The binder covered a surface of a CDI immunity protein domain-containing protein from Paenibacillaceae, made up of two helical stretches and neighbouring loops and strands. Exposed tyrosines lay among charged, mostly acidic, side chains. All structures and changes in binding described here came from prediction, not measurement.

Target: MNTVYDDKNKLILMYEEKGLEKGSVIDVLGDFVLEHDIVKVLEGFLNEYIERRDYMGVIYSDEYDVGDEGYFGENRVLFYYGVDDNYDIVSYKELYDYLQVACNFYIEKNSDKKDEINEYLLRIKSKYGIEE

Starting minibinder: SNEIIKELIKALKENEDDVIKAAVLAIFYLMKNEDVDAELALELIEVLFEKLDEILADDDVSEDEKEDARSLRFILNKVFNKAVEKYEEEKANQ

Computed backbone of the complex, before any changes:
């Protein structure tokens, strides 16, 4: 193989394999997994709050009242990435599916974190009310 | 447009570091929404990578500023890949 492996492209392929195609979710989670502390990120999803930047972030719909101009539906999470007004809205179930892929990707490269990350995922699943 | 890219390159070379974030976001917008010269875009992108790497290597920069720089570099990598594809297309059509 004559080229340097691109971690972002591998993550994109993993999402494609699962049929998960919401690009803003993939880009934000890619940034989180590749550039930031995964444990801090998972605590944010568990607590349903992640510190935002003006050019990317995660917003839980419970920050809005019904009728507010920006309201995007009950029990929804909005992902935005970049300055181009692109965003994706997901249910808690969809978000959990995206998180599982991102965490599995991280674990493949950081297997010593597997048990800790999987514990966070179970707590998030419970918090979001997701049943098998 | 191309004129905006030239002005951003000039500002960055004059060590106006407060322009770095605005320039990353501008080239992201321009590459997505405008027909800009790929070679010129790559020139700006290269300067921006150098500036962001300087921030990340500077032990006096706070962790919050480094986190911001890492996320900006992540955006810039996406822009870079698109600019390389466009550059290669332009050369193939000569």
């Amino acid at each position: 193989m004559n080229t340097v492996y691109d971690d972002k492209n591998k993550l994109i392929l993993m999402y494609e394999e699962k049929g998960l195609e919401k690009g803003s979710v993939i880009d934000v989670l890619g940034d989180f997994v590749l550039e930031h502390d995964i444990v801090k990120v998972l605590e944010g999803f568990l607590n349903e709050y992640i510190e935002r930047r003006d050019y990317m972030g995660v917003i839980y719909s419970d920050e809005y009242d019904v009728g507010d101009e920006g309201y995007f539906g009950e029990n929804r999470v909005l992902f935005y990435y970049g300055v181009d007004d692109n965003y994706d809205i997901v249910s808690y179930k969809e978000l959990y599916d995206y998180l599982q892929v991102a965490c599995n990707f991280y674990i493949e490269k950081n297997s010593d974190k597997k048990d800790e990350i999987n514990e966070y995922l179970l707590r998030i699943k419970s918090k979001y009310g997701i049943e098998e | 447009s191309n004129e905006i890219i030239k002005e951003l390159i000039k500002a960055l070379k004059e060590n106006e570091d407060d322009v770095i974030k605005a320039a990353v976001l501008a080239i992201f917008y321009l590459m997505k929404n405008e027909d800009v010269d790929a070679e010129l875009a790559l020139e700006l992108i290269e300067v921006l990578f150098e500036k962001l790497d300087e921030i990340l290597a500077d032990d006096d920069v706070s962790e919050d500023e480094k986190e911001d720089a890492r996320s900006l570099r992540f955006i810039l990598n996406k822009v870079f890949n698109k600019a390389v594809e466009k550059y290669e297309e332009e050369k193939a059509n000569q």

The 94-residue binder used two helices. Helix 2 lay against the target loops carrying Asp54, Tyr55 and Gly82 to Asp84. Helix 4 touched Tyr55 and Tyr81 and ran along the target helix spanning Asp27 to Glu35. Each variant was made from, and compared with, the best design so far, called the reference.

## Variant 1: E67I

E67I ranked worse than the starting design. On helix 4, Glu67 had rested against the target's His36 and formed a salt bridge with its Arg53. The variant could not be docked reliably, but a branched hydrocarbon may be a poor match for this polar patch.

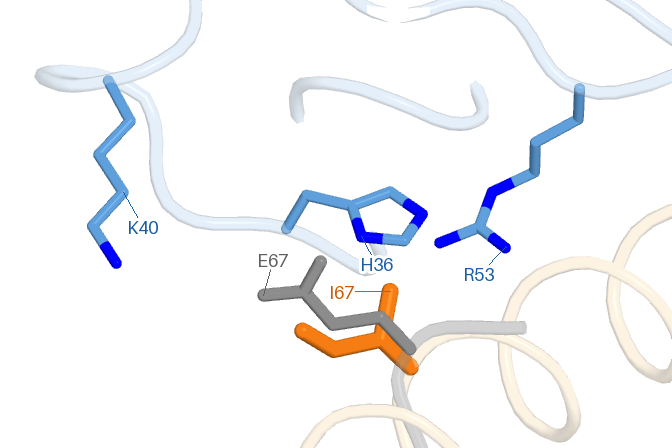
E67I beside target His36, Lys40 and Arg53, with the old side chain gray, the new one orange and target residues blue. Only one of the repeated predictions is pictured each time, with dashes for its possible hydrogen bonds; a bond that most other predictions lack is treated as absent in the text.

## Variant 2: L25M/R73H

The L25M/R73H variant was expected to be a much weaker binder. Leu25 on helix 2 had packed against target Tyr55 and Val83, while Arg73 on helix 4 had paired with target Glu35. No dependable model of the complex emerged, and the loss could not be assigned to either substitution.

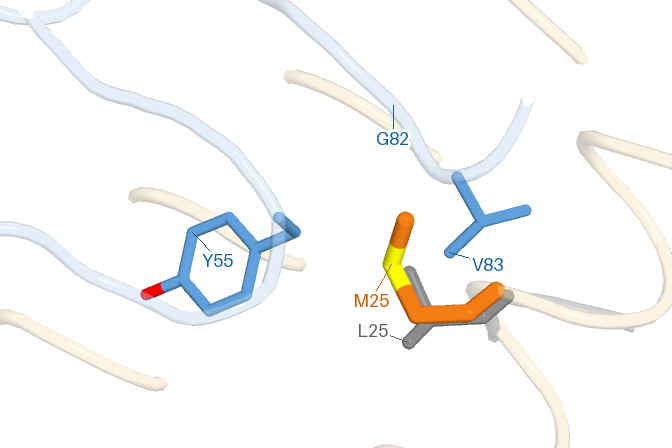
L25M with target Tyr55, Gly82 and Val83.

## Variant 3: Y29L

Y29L left the ranking essentially unchanged. Tyr29 on helix 2 had only grazed the target's Val83, whereas leucine settled against both Val83 and Asp84. The extra packing apparently added little, and tyrosine was kept.

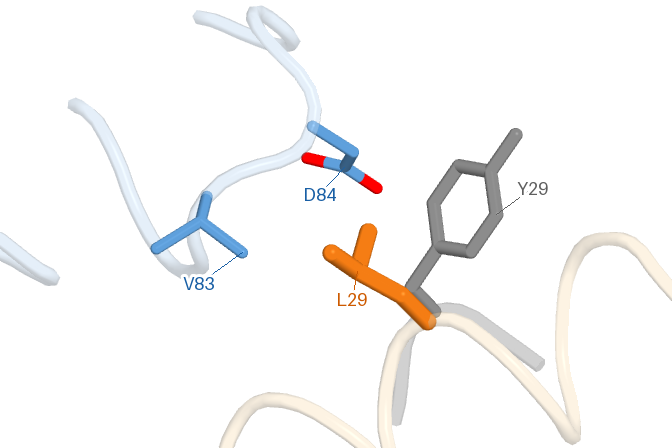
Y29L near target Val83 and Asp84.

## Variant 4: K32T/R73G

K32T/R73G ranked level with the reference and was not adopted. Threonine on helix 2 scarcely reached target Asp84, the salt-bridge partner of Lys32. Gly73 gave up the bridge to target Glu35 but made a backbone hydrogen bond to target Tyr5. Compensation may have come from the binder's Arg70, which now paired with Glu35, and from added packing by its Phe28 and Phe74.

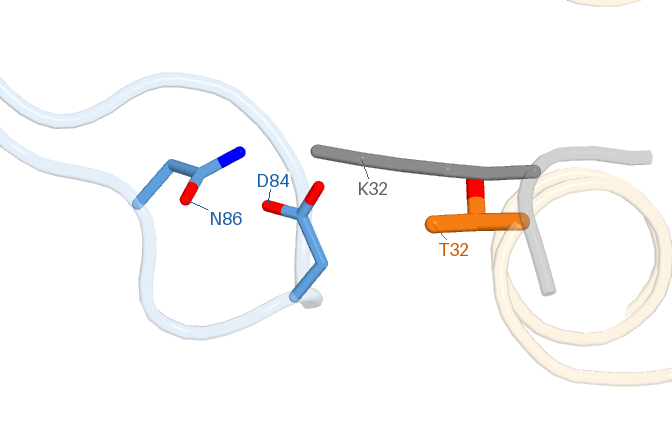
K32T beside target Asp84 and Asn86.

## Variant 5: K78R

A weaker binder was expected from K78R. Lys78 on helix 4 had formed a salt bridge with target Asp27. Arginine preserved the charge, yet the binder's placement became uncertain, so the bulkier guanidinium group may not have fitted there.

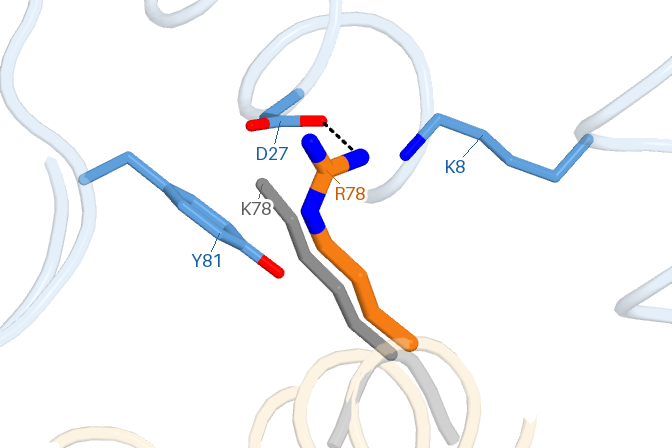
K78R among target Lys8, Asp27 and Tyr81.

## Variant 6: E67D/K78N

E67D/K78N ranked better and became the reference. Asp67 still lay against target His36 but no longer bridged to Arg53, against which the binder's Asp68 now packed. Asn78 exchanged the salt bridge with target Asp27 for a hydrogen bond to target Tyr81. The binder's Arg70 also lost its hydrogen bond to the Glu35 backbone. Short polar side chains may suit these positions, although the two effects were not separated.

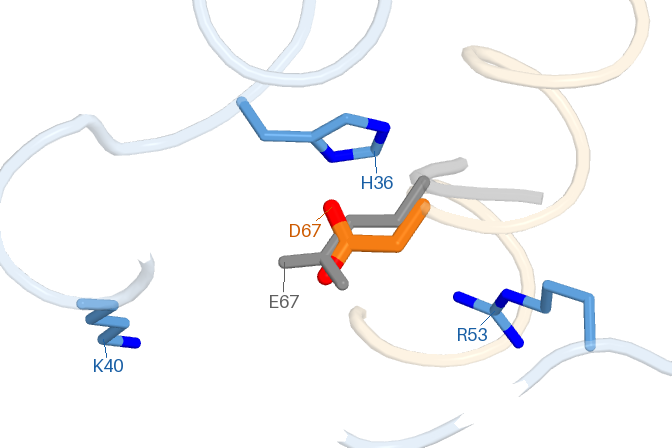
E67D with target His36, Lys40 and Arg53.

## Variant 7: F28M/N33H/N81A

With F28M/N33H/N81A, the design was expected to be a stronger binder, and all three substitutions were carried forward. On helix 2, Met28 preserved phenylalanine's packing against target Tyr81 and Gly82. His33 packed against and hydrogen-bonded to target Asp84, which asparagine had hardly reached. On helix 4, Ala81 retained the contact with target Tyr5. The histidine bond was the clearest new feature, but its contribution was not isolated.

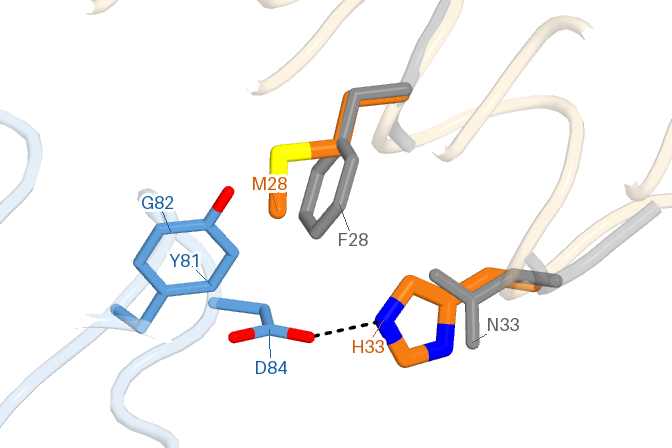
F28M and N33H along target Tyr81, Gly82 and Asp84.

## Variant 8: D68N

D68N made no appreciable difference to the ranking, so aspartate stayed. Asparagine at this helix 4 position lost the salt bridge with target Arg53 but kept the packing against it and the hydrogen bonds to target Tyr55. The binder's Asp64 gained a backbone hydrogen bond to Arg53. The charge at position 68 therefore seemed dispensable.

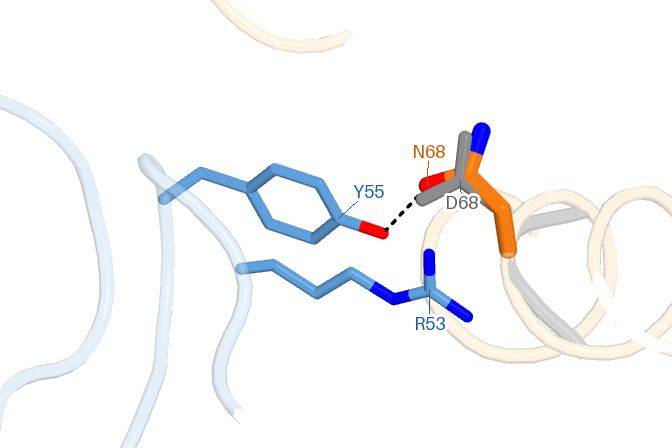
D68N next to target Arg53 and Tyr55.

## Variant 9: F74Y

F74Y ranked better, giving a new reference. On helix 4, Phe74 had lain against target Val4, Lys8, Gly30, Asp31, Leu34 and Glu35. Tyrosine lost Val4 and Leu34 but reached Asp27 and Tyr81, and it hydrogen-bonded to Lys8 and the backbone of Asp27 and Asp31. The hydroxyl probably satisfied polar groups that phenylalanine could only cover. Nearby, the binder's Ile75 gained contact with target Met56.

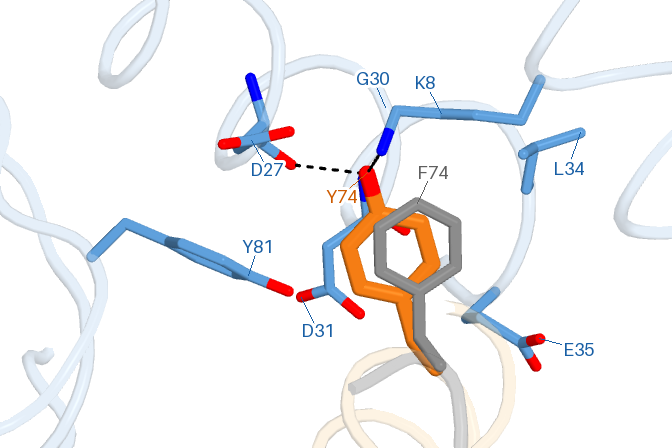
F74Y amid target Lys8, Asp27, Gly30, Asp31, Leu34, Glu35 and Tyr81.

## Variant 10: K32F

The K32F variant ranked worse. Lys32 had packed against target Asp84 and paired with its charge, whereas phenylalanine found no lasting contact. The binder's Tyr29 also shifted from Asp84 to Val83. Because threonine had been tolerated alongside R73G, the cost may reflect a large hydrophobic ring beside an acidic loop as well as the missing salt bridge.

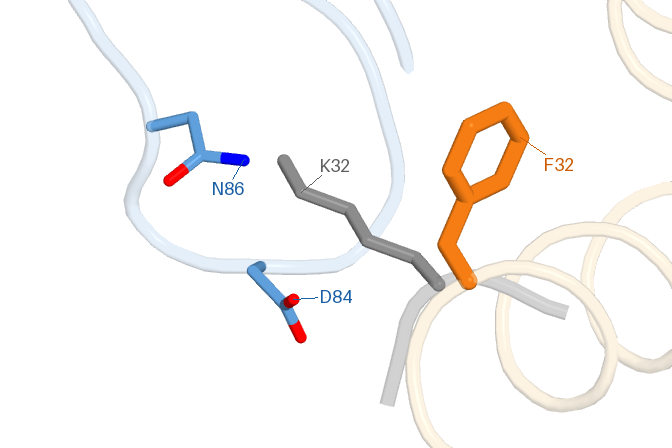
K32F beside target Asp84 and Asn86.

## Variant 11: N77H

N77H was expected to bind about as strongly as the reference, which was retained. Histidine on helix 4 lay against target Val4 just as asparagine had. The binder's Tyr74 lost its hydrogen bond to target Lys8 without evident cost.

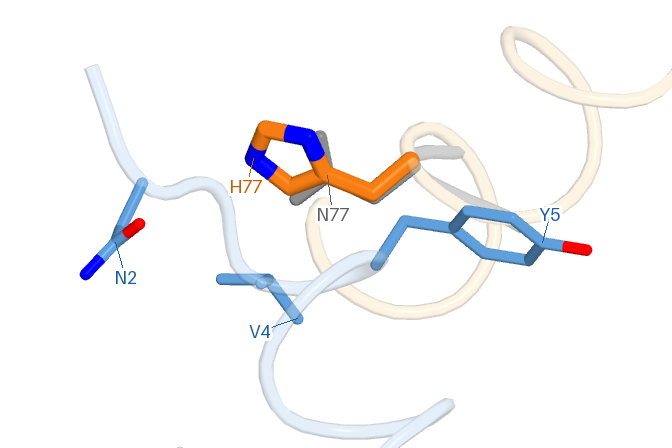
N77H near target Asn2, Val4 and Tyr5.

## Variant 12: I75V

I75V was expected to be a stronger binder and replaced the reference. Ile75 on helix 4 had packed against target Tyr55, Met56 and Tyr81, and valine touched only the tyrosines. The binder's Ser71 gained a hydrogen bond to target Arg53. The smaller side chain may have let the helix seat more comfortably, though the contacts did not fully explain the gain.

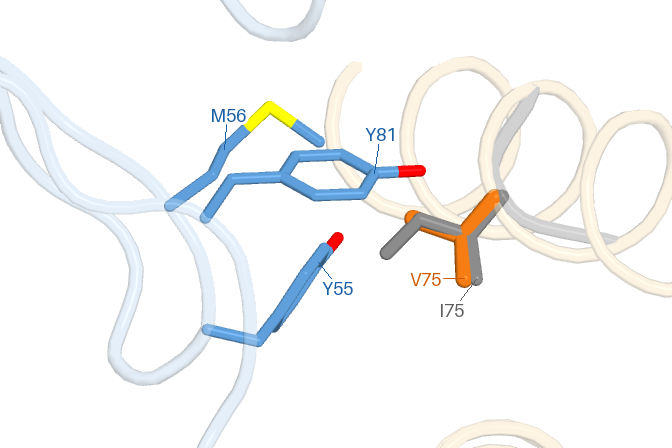
I75V against target Tyr55, Met56 and Tyr81.

## Variant 13: M28Q/R70T/V75P

The ranking was far worse for M28Q/R70T/V75P. Met28 had covered target Tyr81 and Gly82, Arg70 had lain against Glu35, and Val75 had touched Tyr55 and Tyr81. The variant had no trustworthy bound position. Proline could have distorted helix 4, and glutamine put a polar group at a packing site, but no single cause was established.

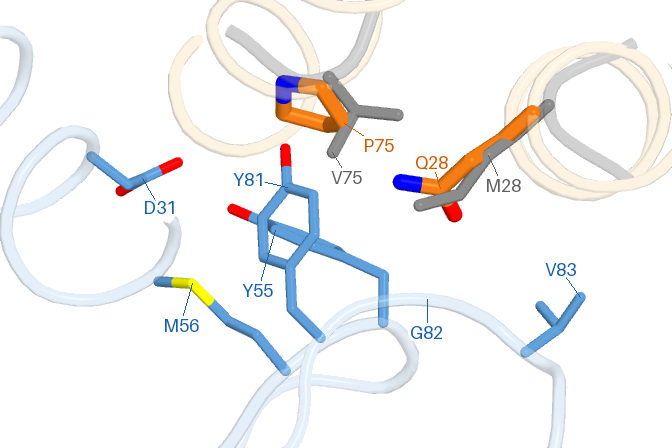
V75P and M28Q with target Asp31, Tyr55, Met56, Tyr81, Gly82 and Val83.

## Variant 14: D68E/N77H/V84E

D68E/N77H/V84E ranked much like the reference and was set aside. Glu68 kept a hydrogen bond to target Tyr55, but lost the backbone bond to it and the salt bridge with Arg53, and approached the like-charged Asp54. The binder's Ser71 slipped away from Arg53 and Tyr55. His77 packed against target Asn2 and Val4 and hydrogen-bonded to Asn2, perhaps offsetting these losses. Binder position 84 made no persistent contact as either valine or glutamate.

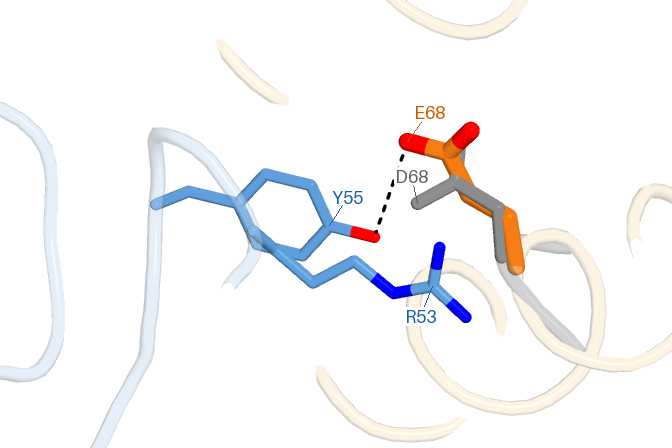
D68E next to target Arg53 and Tyr55.

## Variant 15: Y74E

Y74E was expected to be a weaker binder. Glutamate formed a salt bridge with target Lys8, but of the tyrosine's broad packing only the contacts with Asp31 and Glu35 survived. The hydrogen bonds to the target backbone disappeared, and the new negative charge lay close to Glu35. An ion pair apparently could not replace a ring on this acidic helix.

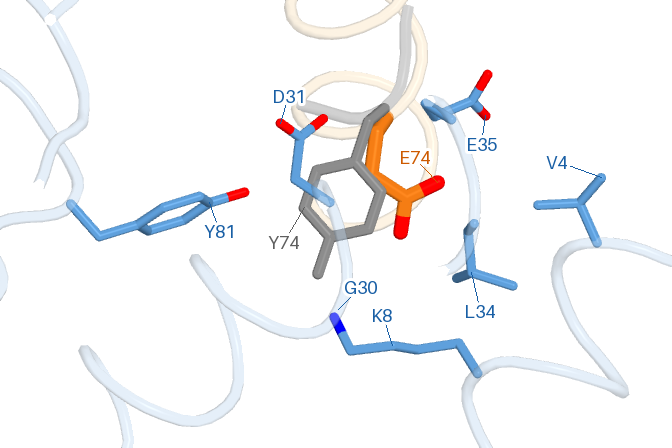
Y74E amid target Val4, Lys8, Gly30, Asp31, Leu34, Glu35 and Tyr81.

## Variant 16: N77H

N77H, now in the Val75 background, again left the ranking about the same and was not kept. Histidine packed against target Val4, which asparagine had only brushed here. This contact appeared to matter little.

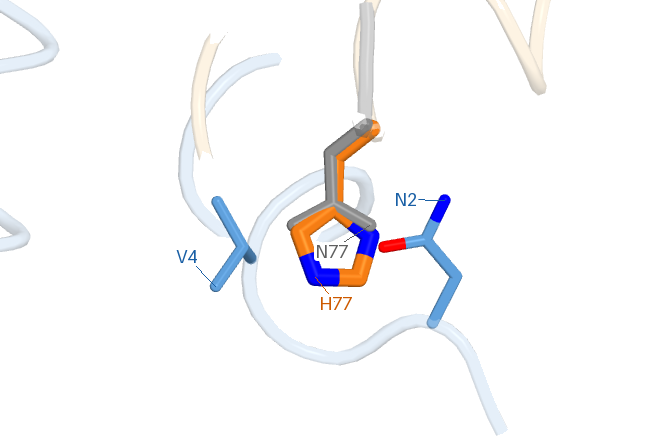
N77H near target Asn2 and Val4.

## What the predictions favor

The best design was variant 12, carrying F28M/N33H/E67D/F74Y/I75V/K78N/N81A. It ranked far better than the start, and its interface was modelled with confidence.

Final minibinder: SNEIIKELIKALKENEDDVIKAAVLAIMYLMKHEDVDAELALELIEVLFEKLDEILADDDVSEDEKDDARSLRYVLNNVFAKAVEKYEEEKANQ

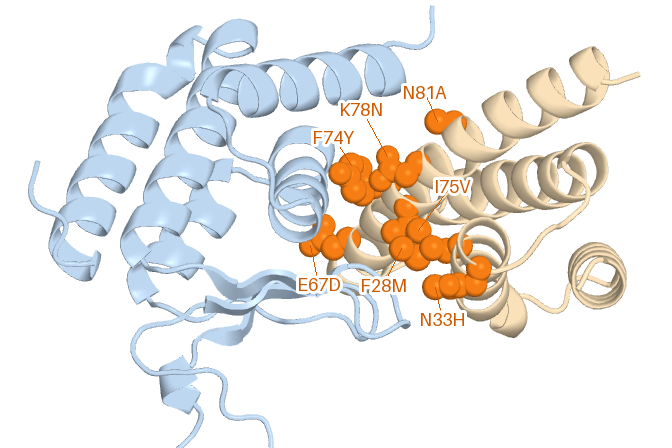
The final complex, with the target pale blue, the binder pale orange and side chains that differ from the start as orange spheres.

On binder helix 4, the predictions favored tyrosine at position 74, packing along the target's acidic helix and hydrogen-bonding to its backbone, and a compact valine at 75 against target Tyr55 and Tyr81. Short polar residues, adopted together, were preferred at 67 and 78. Positions 68 and 71 supplied hydrogen bonds around target Tyr55 and Arg53, while 77 accepted asparagine or histidine.

On helix 2, the best design placed nonpolar Leu25 and Met28 over target Tyr55, Tyr81 and Gly82, with Lys21 paired to target Asp54 and both Lys32 and His33 engaging target Asp84. Several individual salt bridges seemed replaceable. The predictions argued against isoleucine at 67, phenylalanine at 32, arginine at 78 and glutamate at 74. The combinations L25M/R73H and M28Q/R70T/V75P, the latter placing proline within a binding helix, were the most strongly disfavored.